The target, phosphopantetheine adenylyltransferase from Chloroflexota: MAGRGTALYAASLDPIHYGHINIALRAARFFDHLIVAIYANPQSKHLLFAVEERVALAAEIFQKYPAISVASYSVLTVEYARSVGAIALVRGLRVFGDFEFEFRMGMANKKLAPELETIAIMSDEQYMHISSSTIREIAQLGGDVSSMVPPGIANALREKYRQG

The starting design, a 91-residue minibinder: MSKKEKLFEEVFEELKKFPGVVKAEKYKTKEGRYVIDLEVDLTEEEFDKLGENIVKIQKLLRKYKGKLKLSINIKVLKDGKELIKQKFSVN

A model of the two together, with the target as the first chain:
């Protein structure tokens, strides 16, 4: 019997936040299995957490959700999706400007892997203001990120910016 | 008016310029902490910039570190319902 298959939710998660968690949990309802896939080597040089840390933090969050697993990868996202048998790539849409970018990325991915669907999920209004870069910036300034990340992530951020 | 009270009034007037303010209160706790409570009701365009504005407020607070023990609490509303609570603090 054909099941609902596996989907891939790919992101850098530096760090994971409530917006990511919300999208992952909503996406998981449509598939037998969701892989939260953490890209190990983003082109950006602004990584705060090592890939192992990002995997561990995300795995702790999703440990009570047997349909969700966490992994890291370093190849092209579509290649990783094929290697794990994923039938869909899940993307979050936070703001209207994301739609144009996500549409172009979806068209590019369709050319590379025609069998792989891109599925966009609109962010919940309460999380639309959240991004990993905003979180890192607030935390670096000593600010309170508790409205944006679970307590374990907030603690990890404080430890990264600890002085003396 | 003390220097600290003058600074507190200054930051309160700046924060009232935050988009969508529908309620603003300020007070001092018994422990000497200055507190500002805001409620804001934002348009869709203003929601798009909320993350940037949170960072701007955090940067503004750096002016007061070591000068004023200050807390800012912002409730972001939509249709009268609280969606987001953001806290800021400096000592």

The site combined a helical surface of the target, carrying Glu137, Ile138 and Leu141, with loops running through Glu125 to His129 and Gly143 to Met148. The binder laid its second helix across the helical surface and reached the loops with that helix and its third and fourth strands. All structures and outcomes here were computed rather than measured, each effect resting on how a prediction rated the interface. Each round started from the template, meaning the best design so far.

The first round put lysine in place of Leu50, a residue of the binder's second helix that rested against the target's His129. The result was a far poorer predicted binder, with no reliable placement on the target. A charged amine was probably ill suited to a spot where leucine had covered the histidine ring.

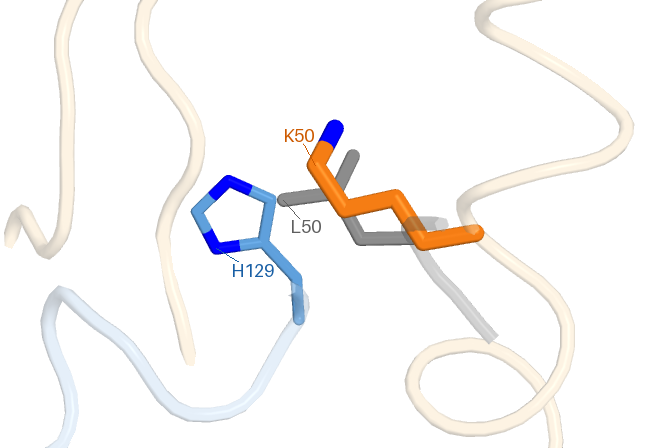
Lysine in place of Leu50 near the target's His129, with the old side chain gray, the new one orange and target residues blue. Each close-up shows one of several predicted models, with close polar atoms joined by dashes; some don't hold up in repeat predictions, and the text doesn't count them.

Alanine in place of Leu50 changed the same contact with the target's His129. It too gave a much poorer predicted binder that could not be placed with confidence. Since alanine adds no charge, the two rounds suggested that the position needed nonpolar bulk.

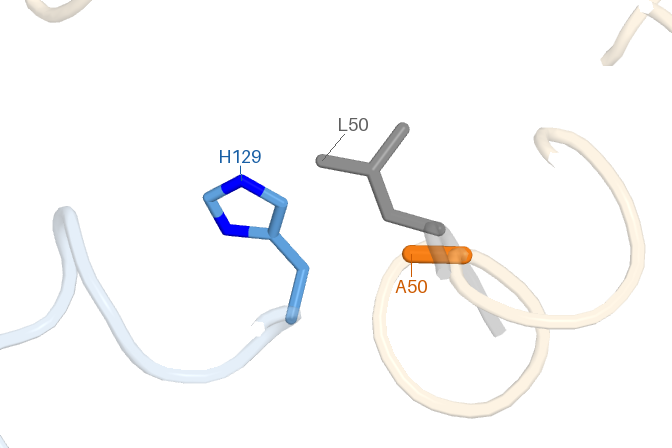
Alanine in place of Leu50, laid onto the template's pose, with the target's His129.

Next came arginine in place of Lys87, on the binder's fourth strand, where the lysine only grazed the target's Asp144. This variant was a far poorer predicted binder, and its pose was uncertain. The charge had been conserved, and so faint a contact did not explain the loss.

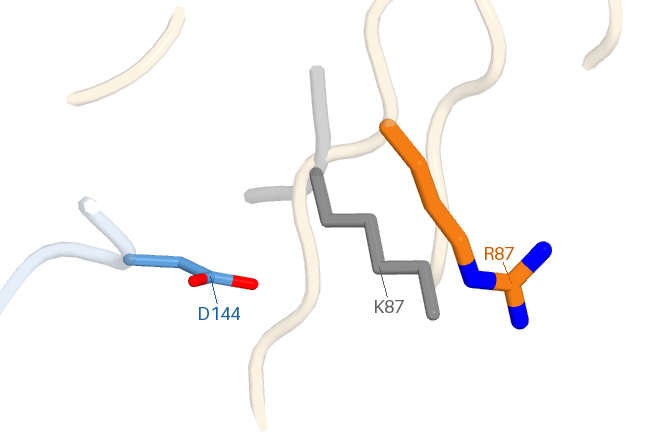
Arginine in place of Lys87, beside the target's Asp144.

Histidine in place of Lys87 brought a shorter, largely neutral side chain to that position near the target's Asp144. It made a poorer predicted binder. The pose shifted, with His87 lying against the target's Val70 and their backbones sharing a hydrogen bond. The binder's Ile54 and Ile84 lost their respective contacts with the target's Met148 and Gln126, which may have outweighed the gain.

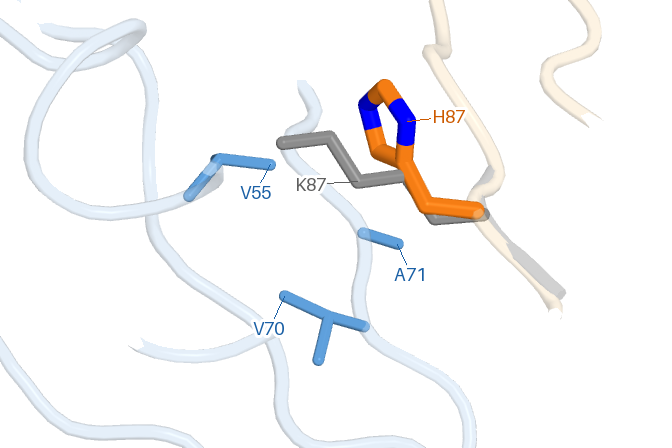
Histidine in place of Lys87, with the old binder laid onto the new pose near the target's Val55, Val70 and Ala71.

Back on the binder's helix, asparagine went in place of Ile54, which had nestled against the target's Ile138 and Met148. A much poorer predicted binder resulted, without a dependable pose. Those hydrophobic neighbours presumably offered an amide little in return for shedding its water.

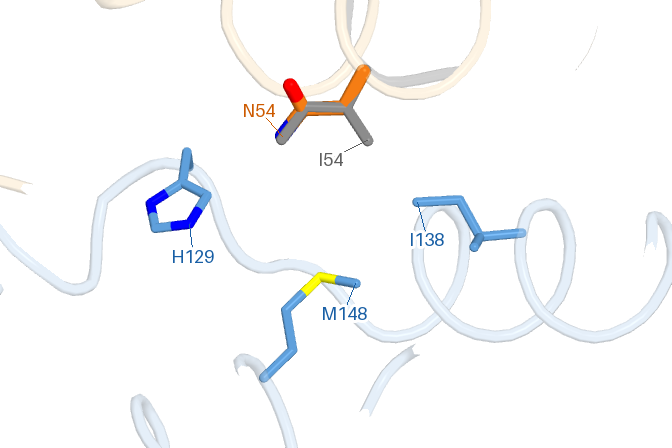
Asparagine in place of Ile54, among the target's His129, Ile138 and Met148.

The sixth round put serine in place of Ile84, a fourth-strand residue that leaned on the target's Gln126 and His129. The design became a far poorer predicted binder, and no convincing complex emerged. Serine was probably too small and polar to cover that part of the loop.

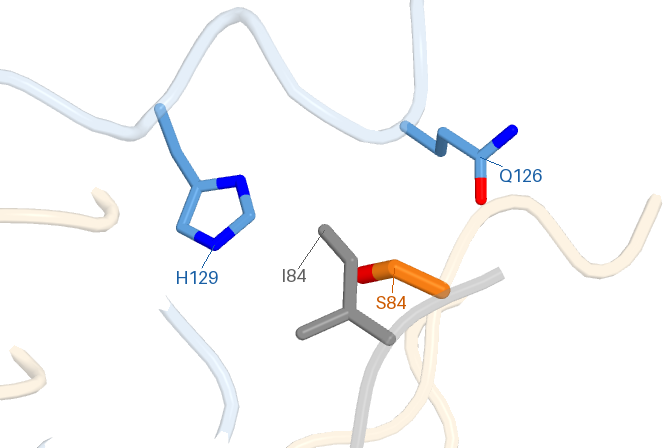
Serine in place of Ile84, with the target's Gln126 and His129.

Glutamine in place of Arg62 altered a binder helix residue that lay against the target's Leu141. This was a better predicted binder and became the template. Gln62 only brushed Leu141, while the binder's Val55 gained contact with the target's Thr134. Removing a long, charged side chain from beside a leucine may have let the helix settle more comfortably.

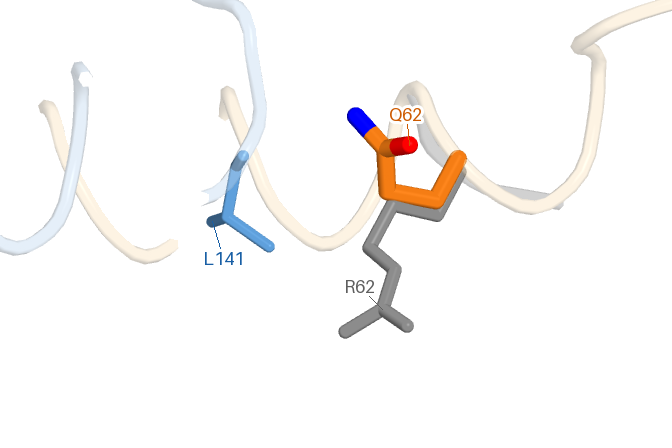
Glutamine in place of Arg62, next to the target's Leu141.

On that template, tyrosine in place of Ile84 introduced a ring where isoleucine had met the target's Gln126 and His129. It proved a much poorer predicted binder, with no trustworthy pose. Taken with serine, this suggested a preference for a medium-sized aliphatic side chain.

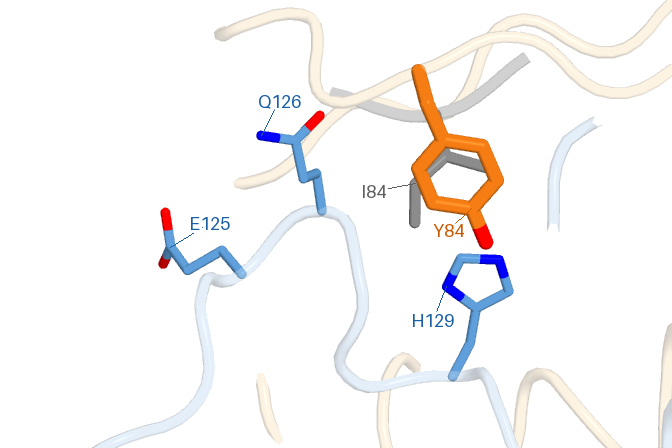
Tyrosine in place of Ile84, laid onto the template's pose, with the target's Glu125, Gln126 and His129.

The ninth round put leucine in place of the binder's Gln86, which had hydrogen-bonded to the target's Ser147 and the backbone of its Asp144. The outcome was a far poorer predicted binder whose position was unresolved. Leucine is of similar size, but its side chain cannot form hydrogen bonds, the likely reason for the loss.

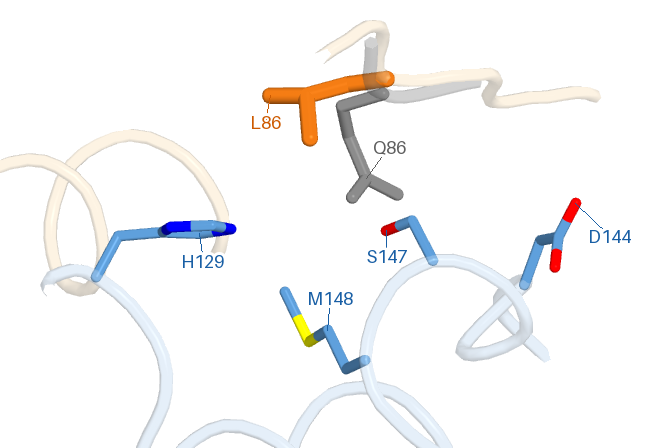
Leucine in place of Gln86, laid onto the template's pose, with the target's His129, Asp144, Ser147 and Met148.

Valine then went in place of Lys78, which reached from the binder's third strand to lie along the target's Glu125 and form a salt bridge with it. This was a much poorer predicted binder, lacking a reliable pose. Valine generally suits strands, but here lysine's reach and charge apparently mattered more.

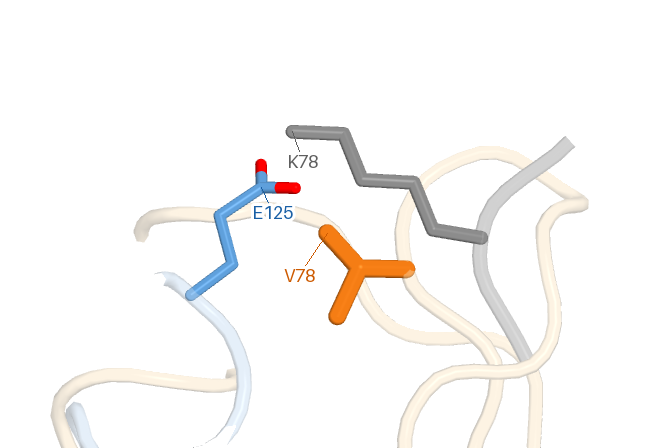
Valine in place of Lys78, laid onto the template's pose, with the target's Glu125.

Valine in place of Lys59 made the same exchange on the binder's helix, where the lysine formed a salt bridge with the target's Glu137. It yielded a far poorer predicted binder with an uncertain placement. The lost charge could have contributed, as could the awkward fit of a beta-branched residue in a helix.

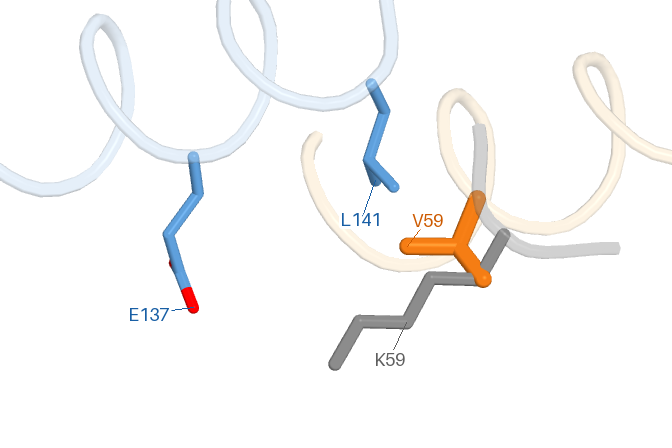
Valine in place of Lys59, near the target's Glu137 and Leu141.

The twelfth round combined three helix edits: tryptophan in place of Phe47, methionine in place of Ile54 and aspartate in place of Lys59. The old residues had, respectively, grazed the target's Glu125, rested on its Met148 and paired with its Glu137. Together the edits made a poorer predicted binder, which adopted a different pose. Trp47 met the target's Val55 and hydrogen-bonded to its Ser72, Met54 met its Ser69, and Asp59 had no consistent partner. Repulsion between Asp59 and Glu137 may have disfavored the original pose, but no edit could be singled out.

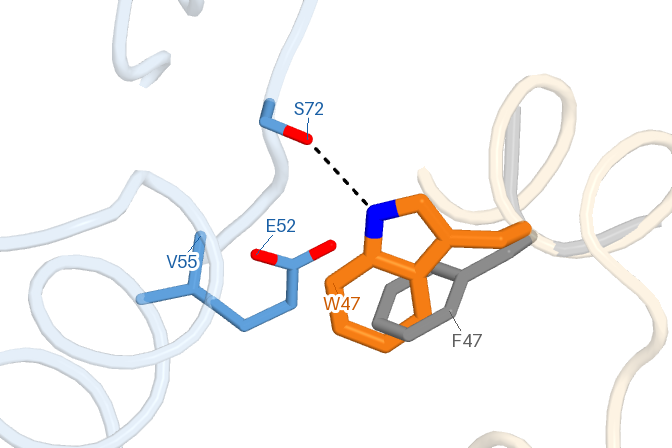
Tryptophan in place of Phe47, with the old binder laid onto the new pose near the target's Glu52, Val55 and Ser72.

Tyrosine in place of Lys85 changed a fourth-strand residue in only glancing contact with the target's Ser147. A far poorer predicted binder came out, with no well-defined pose. The contacts offered no explanation for so large an effect.

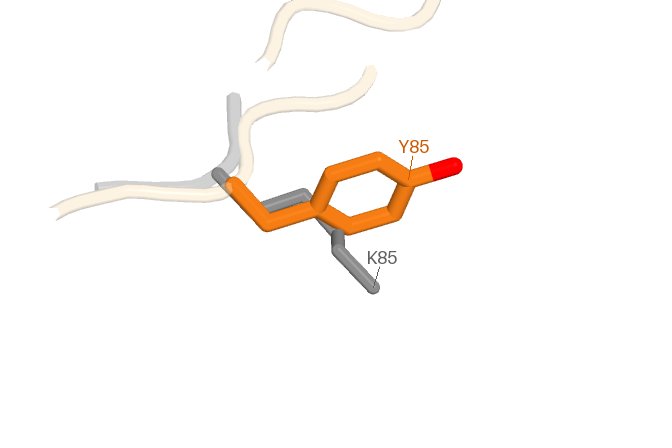
Tyrosine in place of Lys85, laid onto the template's pose, with no target residue close enough to draw.

Alanine went in place of the binder's Ile54, which in this template rested on the target's Met148. The variant was a much poorer predicted binder. Ala54 scarcely reached the target's Ile138, and the binder's Gln86 lost its hydrogen bond to the target's Ser147. As with asparagine, the likely trouble was too little hydrophobic filling.

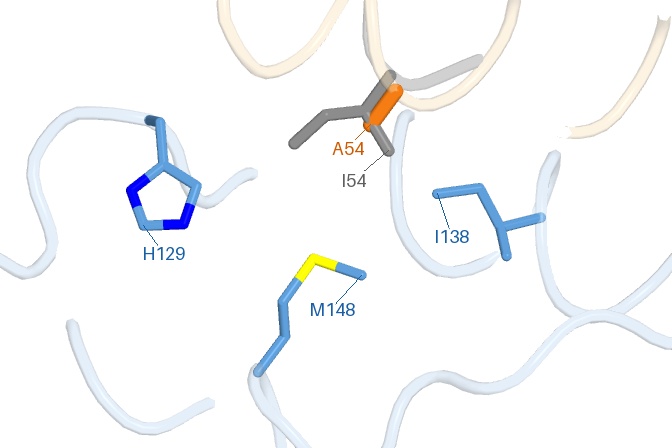
Alanine in place of Ile54, with the target's His129, Ile138 and Met148.

Asparagine in place of Gly51 added a side chain where the binder's helix just skimmed the target's His129 and Thr134. That made the design a far poorer predicted binder. Asn51 pressed against His129 and hydrogen-bonded to its backbone, but the binder's Val55 lost contact with Thr134. The added bulk may have propped the helix away, at a cost the new bond did not repay.

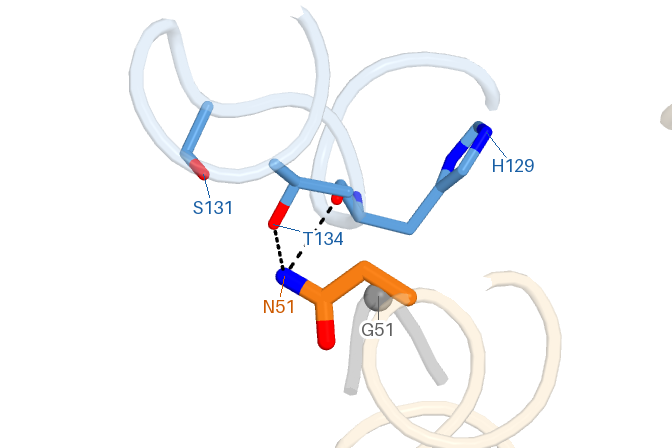
Asparagine in place of Gly51, near the target's His129, Ser131 and Thr134.

The sixteenth round put leucine in place of Phe47, the binder helix residue that lightly touched the target's Glu125. The result, a better predicted binder, became the template. Leu47 sat against the target's Met128, suggesting that it fitted this nonpolar loop residue better than the flat ring had.

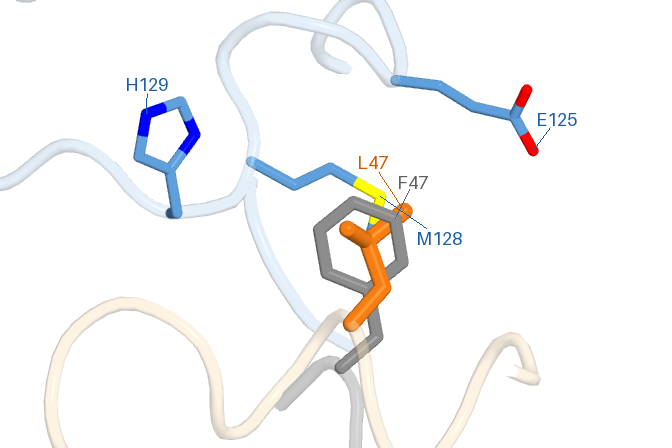
Leucine in place of Phe47, with the target's Glu125, Met128 and His129.

Three helix edits then came together: phenylalanine in place of Glu44, asparagine in place of Asp48 and leucine in place of Ile54. Glu44 had lacked a consistent partner, Asp48 had touched the target's Val95, and Ile54 had lain against its Ile138 and Met148. The combination was a better predicted binder and was kept. Phe44 joined Leu47 on the target's Met128, Asn48 stayed on Val95, and Leu54 only brushed the target's His129, Ile138 and Met148. The binder's Gln58 gained contact with Ile138, while its Lys59 lost the salt bridge to the target's Glu137. Fuller cover of Met128 and less negative charge beside nonpolar residues were plausible reasons, though the edits were not tested separately.

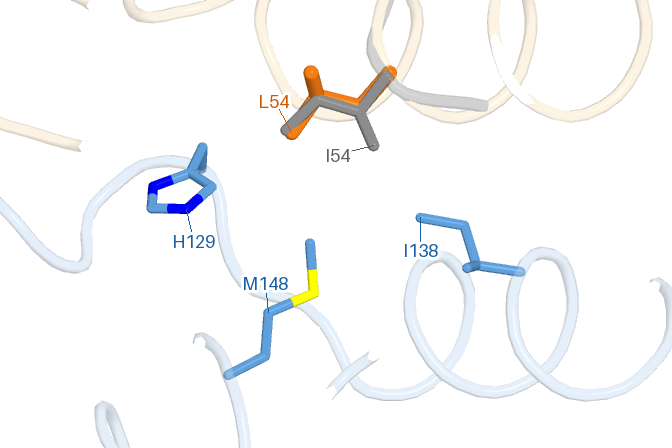
Leucine in place of Ile54, with the target's His129, Ile138 and Met148.

That design was the best overall, carrying Phe44, Leu47, Asn48, Leu54 and Gln62. It was a far better predicted binder than the start, with a confidently modelled interface.

Its sequence: MSKKEKLFEEVFEELKKFPGVVKAEKYKTKEGRYVIDLEVDLTFEELNKLGENLVKIQKLLQKYKGKLKLSINIKVLKDGKELIKQKFSVN

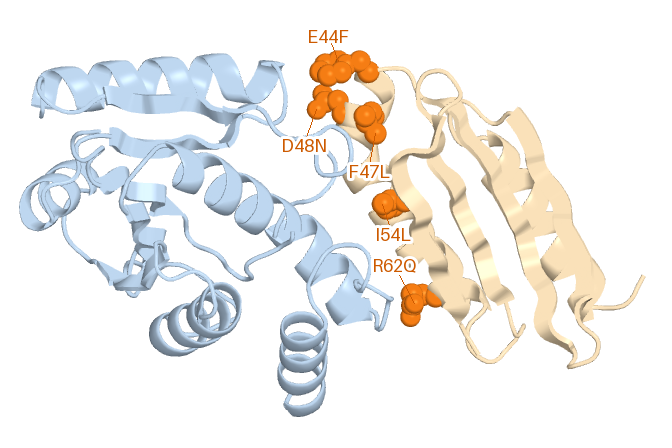
The whole final complex, with the target pale blue, the binder pale orange and side chains that differ from the start as orange spheres.

Against this target, the predictions favored a binder helix with a well-fitted nonpolar face: Leu47, accompanied by Phe44, on the target's Met128, Leu50 on its His129, and Val55 against its Thr134, Glu137 and Ile138. Binder position 54 did best with isoleucine or, alongside other edits, leucine, and position 51 did better left as glycine. Neutral amides completed the face, with Asn48 on the target's Val95 and Gln58 and Gln62 on its Leu141. From the binder's strands, the predictions favored positive Lys78 at the target's Glu125, aliphatic Leu83 and Ile84 along the same loop, and Gln86 hydrogen-bonding to its Asp144 backbone and Ser147. Of these, Val55, Gln58 and Leu83 were never varied, so only their contacts spoke for them.

The predictions disfavored small or polar side chains at binder positions 50, 54 and 84, tyrosine at 84, and nonpolar replacements at 78 and 86. They also favored keeping the binder's Lys59, although its salt bridge proved dispensable, and its Lys85 and Lys87, whose faint contacts were a poor guide to how freely they could be edited.